Mutating a minibinder against a sugar-phosphate isomerase

The target is an RpiB/LacA/LacB family sugar-phosphate isomerase from Pseudomonadota.

Target sequence: MSIIALAADHRGFALKKELLDYVRQLGFMPLDLGTNTTGRVDSQDYAVAAAKALKDGKAEKAIIICGSGNGIAMAANRFPHVRAAVCAHVTAARRAREHNDANMLSLGADFLGIEVIKECVEAFLKTDFQGGRYADRVARLTALDPKKL

Starting binder sequence: DDDDDDDAIYYKSLAKNLQEMLNGPDPGGMSPEEFRKFLESLYKRVENDPVAPELEALKEEALALIRQLLEKYQQ

All structures and effects on binding described here are computed predictions, not measurements.

Step 1. The starting design is the first reference. Its Leu14 rests against target Leu31, its Asn17 hydrogen-bonds to target Arg24 and the Pro30 backbone, and its Phe35 contacts target Met1. Do Leu14→Trp, Asn17→Leu and Phe35→Leu together damage the interface? Result: Yes, predicted binding suffers, and the reference stays. The variant has no reliable modelled placement. Crowding at position 14 or the loss of asparagine's hydrogen bonds could contribute, but no mutation can be singled out.

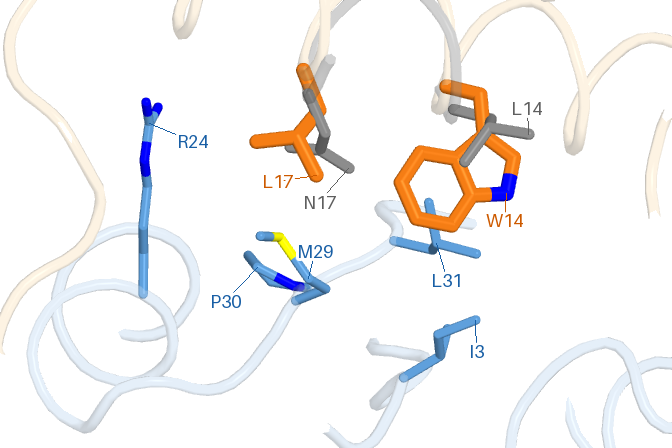
Asn17→Leu and Leu14→Trp, with old side chains in gray, new ones in orange, and target Ile3, Arg24, Met29, Pro30 and Leu31 in blue. Here and below, any dashes link polar atoms that lie close in one sampled model; only those that persist from model to model count as bonds in the text.

Step 2. Does Leu14→Ala alone, at the binder's first-helix contact with target Leu31, leave binding intact? Result: No, it is predicted to impair binding and is dropped. The binder's position becomes uncertain. Alanine is probably too short to cover the hydrophobic surface that leucine reaches.

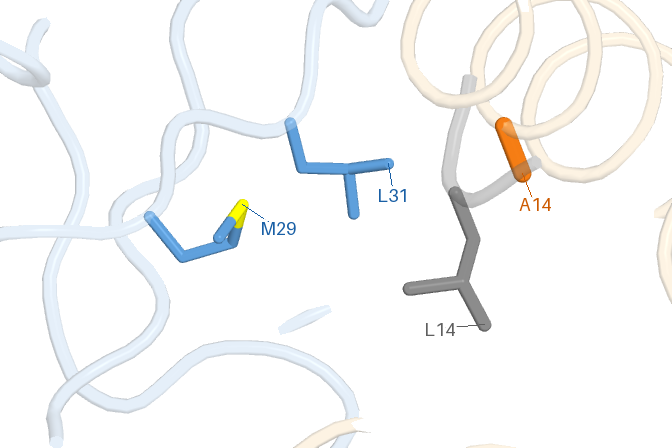
Leu14→Ala beside target Met29 and Leu31.

Step 3. Gly28, in a binder loop, only grazes target Leu26 and Gly27. Is the binder worse than the reference after Gly28→Arg? Result: No, it is predicted to bind better and becomes the reference. Arg28 hydrogen-bonds to the backbone of target Gln25, which may give the loop an anchor it lacks with glycine.

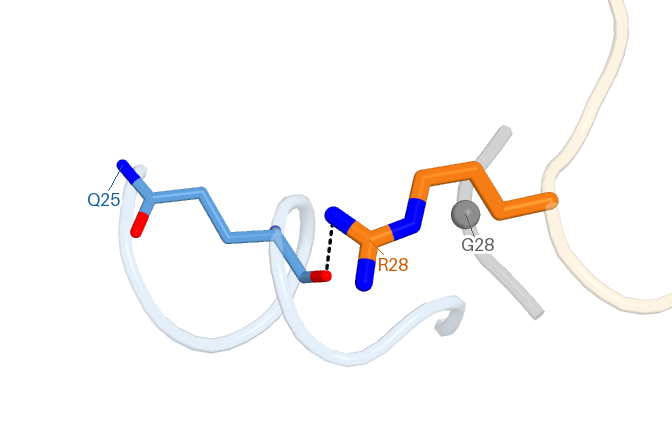
Gly28→Arg beside target Gln25.

Step 4. Consider Phe38→Ile in the binder's second helix, where the ring lies against target Met1, Ile3 and Met29. Does it raise, lower or preserve binding? Result: It lowers predicted binding sharply and is discarded. No dependable bound arrangement emerges. Isoleucine is also hydrophobic, so this patch seems to need the size or flat shape of the ring.

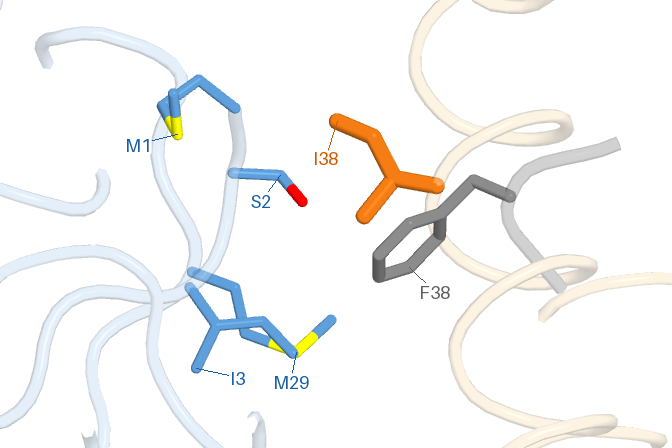
Phe38→Ile with target Met1, Ser2, Ile3 and Met29.

Step 5. Glu20, in the binder's first helix, forms a salt bridge with target Arg24. Does Glu20→Leu damage the interface? Result: No, it is expected to benefit binding and joins the reference. Leu20 only brushes Arg24, but binder Leu14 gains packing against target Met29, and binder Asn17 against target Pro30. A closer fit along the helix may outweigh the lost charge pair.

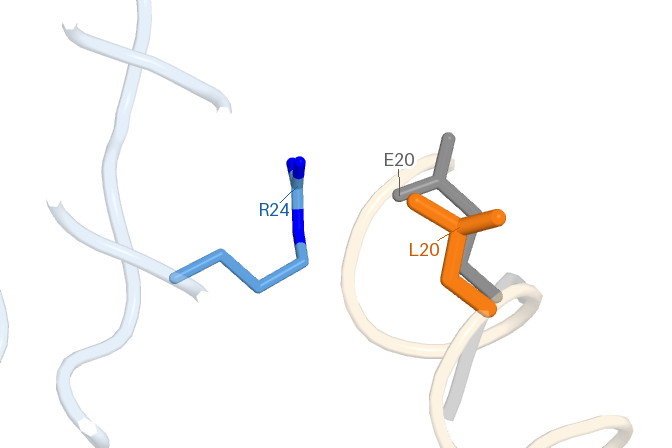
Glu20→Leu beside target Arg24.

Step 6. Binder loop residue Met30 leans on target Met1. Does Met30→Asn leave binding intact? Result: Yes, and it improves predicted binding, so it is carried forward. Asn30 makes no persistent target contact in this structure, and binder Pro27 also loses its contact with Met1. The contacts do not explain the gain.

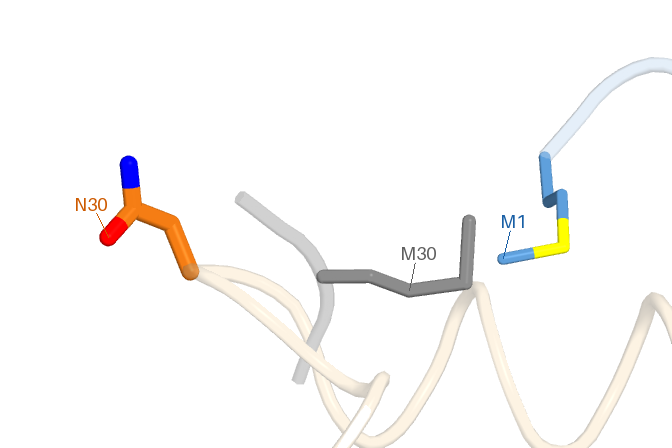
Met30→Asn near target Met1.

Step 7. In the binder's first helix, Asp6 skims target Ala49 and Lys52, Asp7 forms a salt bridge with target Lys58, and Leu18 contacts target Met29. Is the binder worse than the reference after Asp6→Gly, Asp7→Glu and Leu18→Val? Result: Yes, it is predicted to bind far worse, and none is kept. Gly6 has no stable contact, Glu7 hardly reaches Lys58, and Val18 hardly reaches Met29. Binder Asp49 loses its own bridge to Lys58 and binder Leu14 leaves target Leu31, although binder Pro27 and Asn30 pick up target Met1. Lost charge pairs, looser packing and glycine's tendency to weaken helices could all contribute.

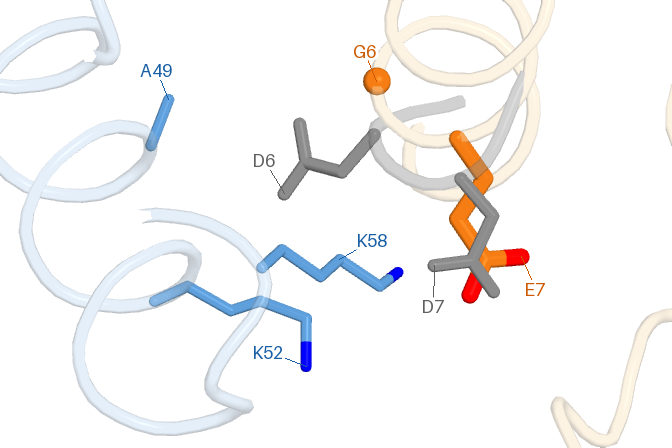
Asp7→Glu and Asp6→Gly with target Ala49, Lys52 and Lys58.

Step 8. Consider Ile9→Tyr, at a first-helix binder position that touches target Leu33. Does it raise, lower or preserve binding? Result: It lowers predicted binding, so Ile9 stays. Tyr9 spreads over target Leu33, Gly34 and Asn36, and binder Ser13 gains packing against target Asp32. These additions do not explain the decline, a reminder that touching more of the target need not help.

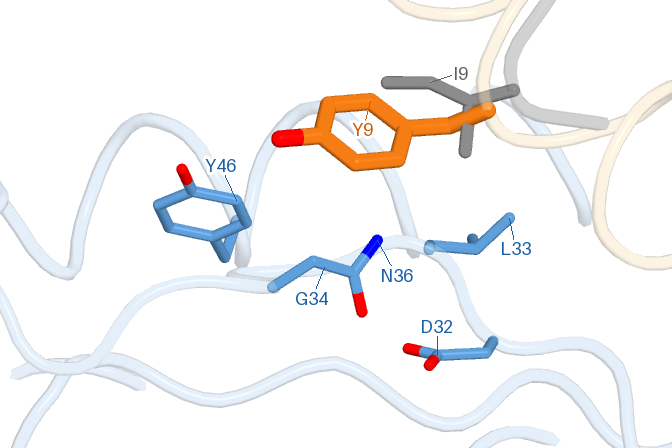
Ile9→Tyr with target Asp32, Leu33, Gly34, Asn36 and Tyr46.

Step 9. Binder Tyr10, in the first helix, lies against target Leu31 and Lys58 and hydrogen-bonds to the Lys58 backbone, while binder Phe38 covers target Met1, Ile3 and Met29. Do Tyr10→Lys and Phe38→Gly damage the interface? Result: Yes, predicted binding suffers greatly, and both are rejected. The binder cannot be placed with confidence. Removing both rings probably strips away much of the hydrophobic contact, though their shares cannot be separated.

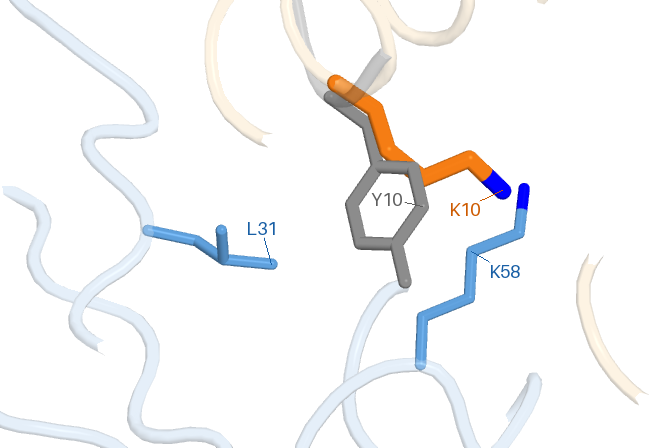
Tyr10→Lys with target Leu31 and Lys58, the variant overlaid on the earlier design's pose.

Step 10. Lys16, in the binder's first helix, has no lasting contact with the target. Does Lys16→Glu leave binding intact? Result: Yes, predicted binding is essentially untouched, and the reference keeps lysine. Glu16 finds no partner either, which may be why reversing the charge matters little. Binder Arg45 loses its packing against target Lys58 at no evident cost.

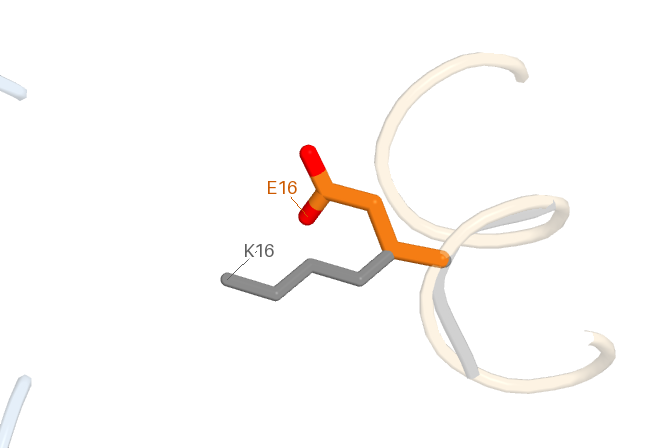
Lys16→Glu, with no target residue close enough to draw.

Step 11. Binder Tyr10 contacts target Leu31 and Lys58, and binder Ser13, a helical turn away, touches Leu31 and hydrogen-bonds to the target Asp32 backbone. Is the binder worse than the reference after Tyr10→Lys and Ser13→Asn? Result: Yes, it is expected to bind much worse, and the pair is dropped. The modelled complex is too uncertain to read contacts from. Lys10 removes a ring and may repel target Lys58. That would fit step 9 too, but both steps include another mutation.

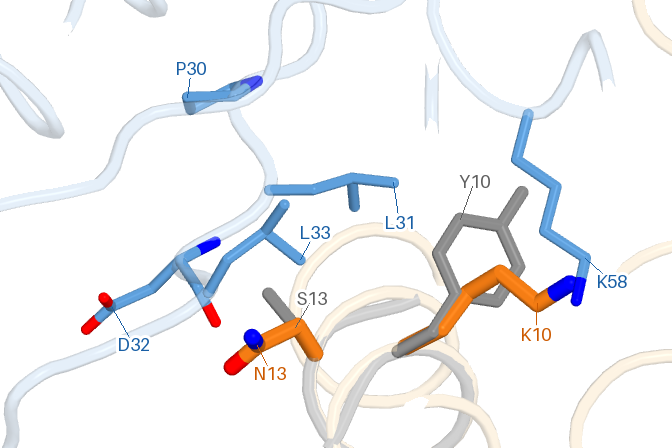
Ser13→Asn and Tyr10→Lys overlaid on the earlier design's pose, with target Pro30, Leu31, Asp32, Leu33 and Lys58.

Step 12. Consider Gln19→Arg, at a first-helix binder position with no regular target partner. Does it raise, lower or preserve binding? Result: It preserves predicted binding, and the reference is unchanged. Arg19 likewise engages nothing consistently, so the added charge probably sits outside the interface.

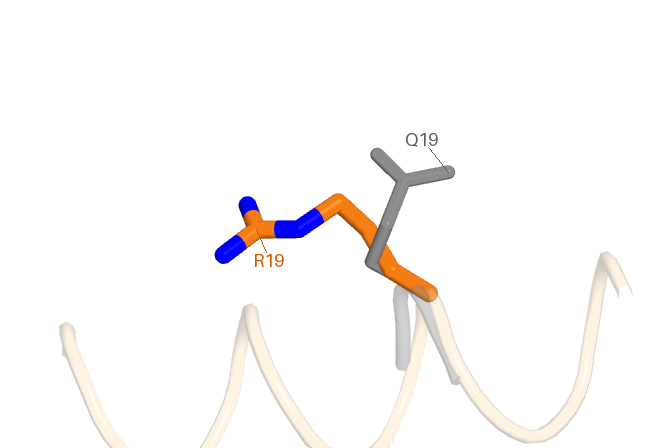
Gln19→Arg, with no target residue near enough to show.

Step 13. Binder Leu20 lightly touches target Arg24, and binder Phe38 sits on target Met1, Ile3 and Met29. Do Leu20→Phe and Phe38→Met damage the interface? Result: Yes, computed binding suffers severely, and neither is kept. No trustworthy placement is found. As in step 4, a nonaromatic hydrophobic residue may be a poor substitute for Phe38, although the bulkier Phe20 could share the blame.

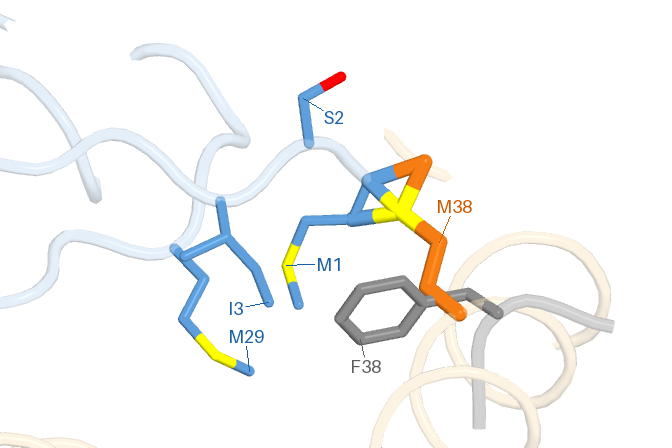
Phe38→Met with target Met1, Ser2, Ile3 and Met29.

Step 14. Leu70, in the binder's third helix, makes no sustained target contact. Does Leu70→Ile leave binding intact? Result: Yes, predicted binding is about the same, and the reference stands. Ile70 also stays off the target, as fits a neutral swap. Binder Pro27 and Asn30 gain contacts with target Met1 without apparent benefit.

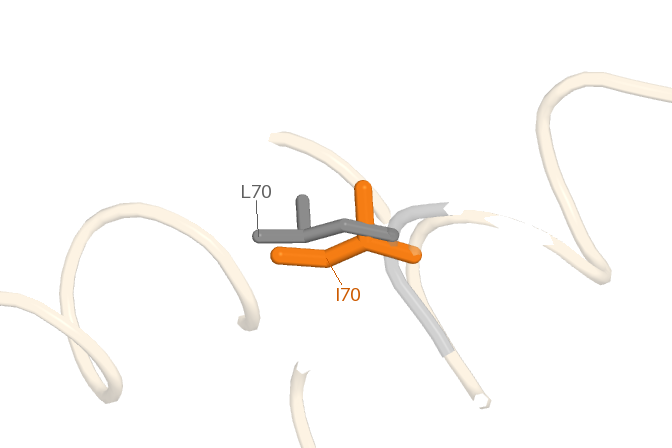
Leu70→Ile, with no target residue within drawing range.

Step 15. Binder Tyr10 lies against target Leu31 and Lys58 and hydrogen-bonds to the Lys58 backbone. Arg45, in the binder's second helix, rests on target Gly57 and Lys58 and hydrogen-bonds to the Gly57 backbone, while Glu56, in its third, has no stable target contact. Is the binder worse than the reference after Tyr10→Phe, Arg45→Phe and Glu56→Gln? Result: No, it is predicted to bind better, and all three are carried forward. Both phenylalanines keep the packing without the hydrogen bonds, and Gln56 remains unengaged. Binder Phe38 gains target Ser2, while binder Ile9 loses target Leu33 and binder Ser13 loses target Leu31 and Asp32. Uncharged rings may suit the hydrocarbon stem of Lys58, but the credit belongs to the set.

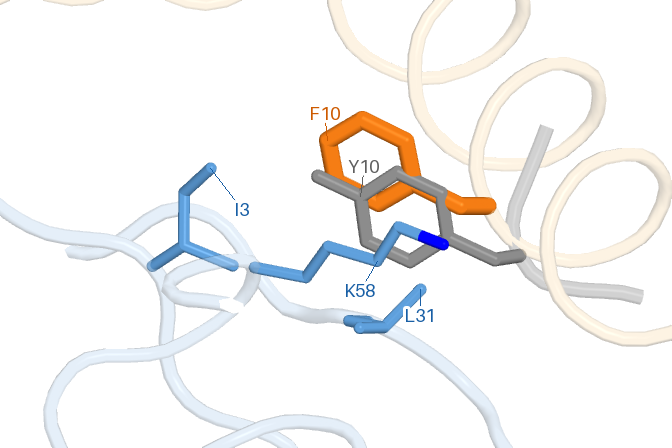
Tyr10→Phe with target Ile3, Leu31 and Lys58.

Step 16. Consider Asp6→Gln with Gly24→Leu. In the reference, binder Asp6 rests against target Lys52 and forms a salt bridge with it, while binder loop residue Gly24 has no persistent target contact. Does the pair raise, lower or preserve binding? Result: It raises predicted binding, and both are kept. Gln6 nestles against target Leu33, Lys52 and Ala53 and hydrogen-bonds to the Ala49 and Ala53 backbones, whereas Leu24 stays unengaged. Binder Asn30 gains packing and a backbone hydrogen bond with target Met1. Meanwhile, binder Leu14, Leu18 and Met21 lose target Met29, and binder Lys16 approaches the like-charged target Arg24. Glutamine's reach and amide group offer a plausible reason for the gain, but Leu24 could also act by reshaping the loop.

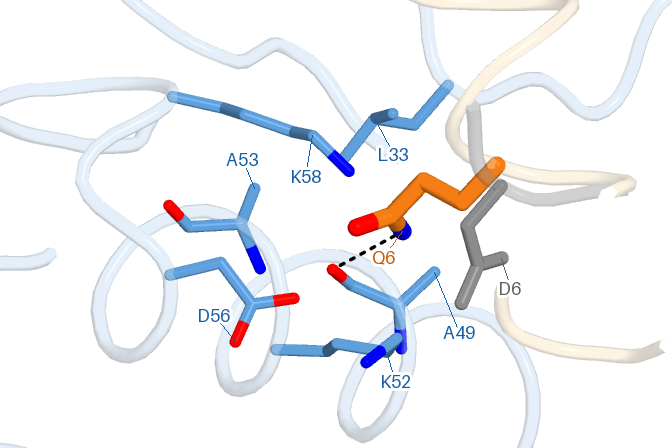
Asp6→Gln with target Leu33, Ala49, Lys52, Ala53, Asp56 and Lys58.

The design from step 16 is the best overall, with a confidently modelled interface and far better predicted binding than the start. It carries Asp6→Gln, Tyr10→Phe, Glu20→Leu, Gly24→Leu, Gly28→Arg, Met30→Asn, Arg45→Phe and Glu56→Gln.

Final binder sequence: DDDDDQDAIFYKSLAKNLQLMLNLPDPRGNSPEEFRKFLESLYKFVENDPVAPELQALKEEALALIRQLLEKYQQ

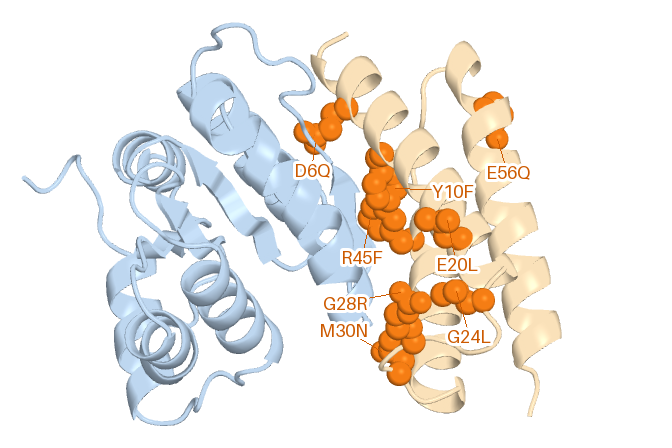
The whole final complex, with the target in pale blue, the binder in pale orange and side chains that differ from the start as orange spheres.

The predictions favor a binder with aromatic rings at the center of its interface: Phe38 over target Met1, Ser2, Ile3 and Met29, Phe10 against target Ile3, Leu31 and Lys58, and Phe45 against target Gly57 and Lys58. The evidence is most direct for Phe38. At binder position 14, leucine is preferred to alanine.

Around this center, the favored design uses polar side chains. Its Gln6 hydrogen-bonds to the target backbone at Ala49 and Ala53, its Ser13 and Asn17 at Pro30, and its Asn30 at Met1 and Gly27. Binder Asp3 and Asp7 pair with target Lys52 and Lys58, respectively. Binder Leu20 beside target Arg24, binder Arg28 beside target Gln25, and binder Asn30 each improve predicted binding as single mutations.

The predictions argue against giving up the Phe38 ring, shrinking Leu14 to alanine or placing tyrosine at binder position 9. They also disfavor the combinations that put lysine at position 10 or break the salt bridges to target Lys58. The mutations tried at binder positions 16, 19 and 70 make little predicted difference.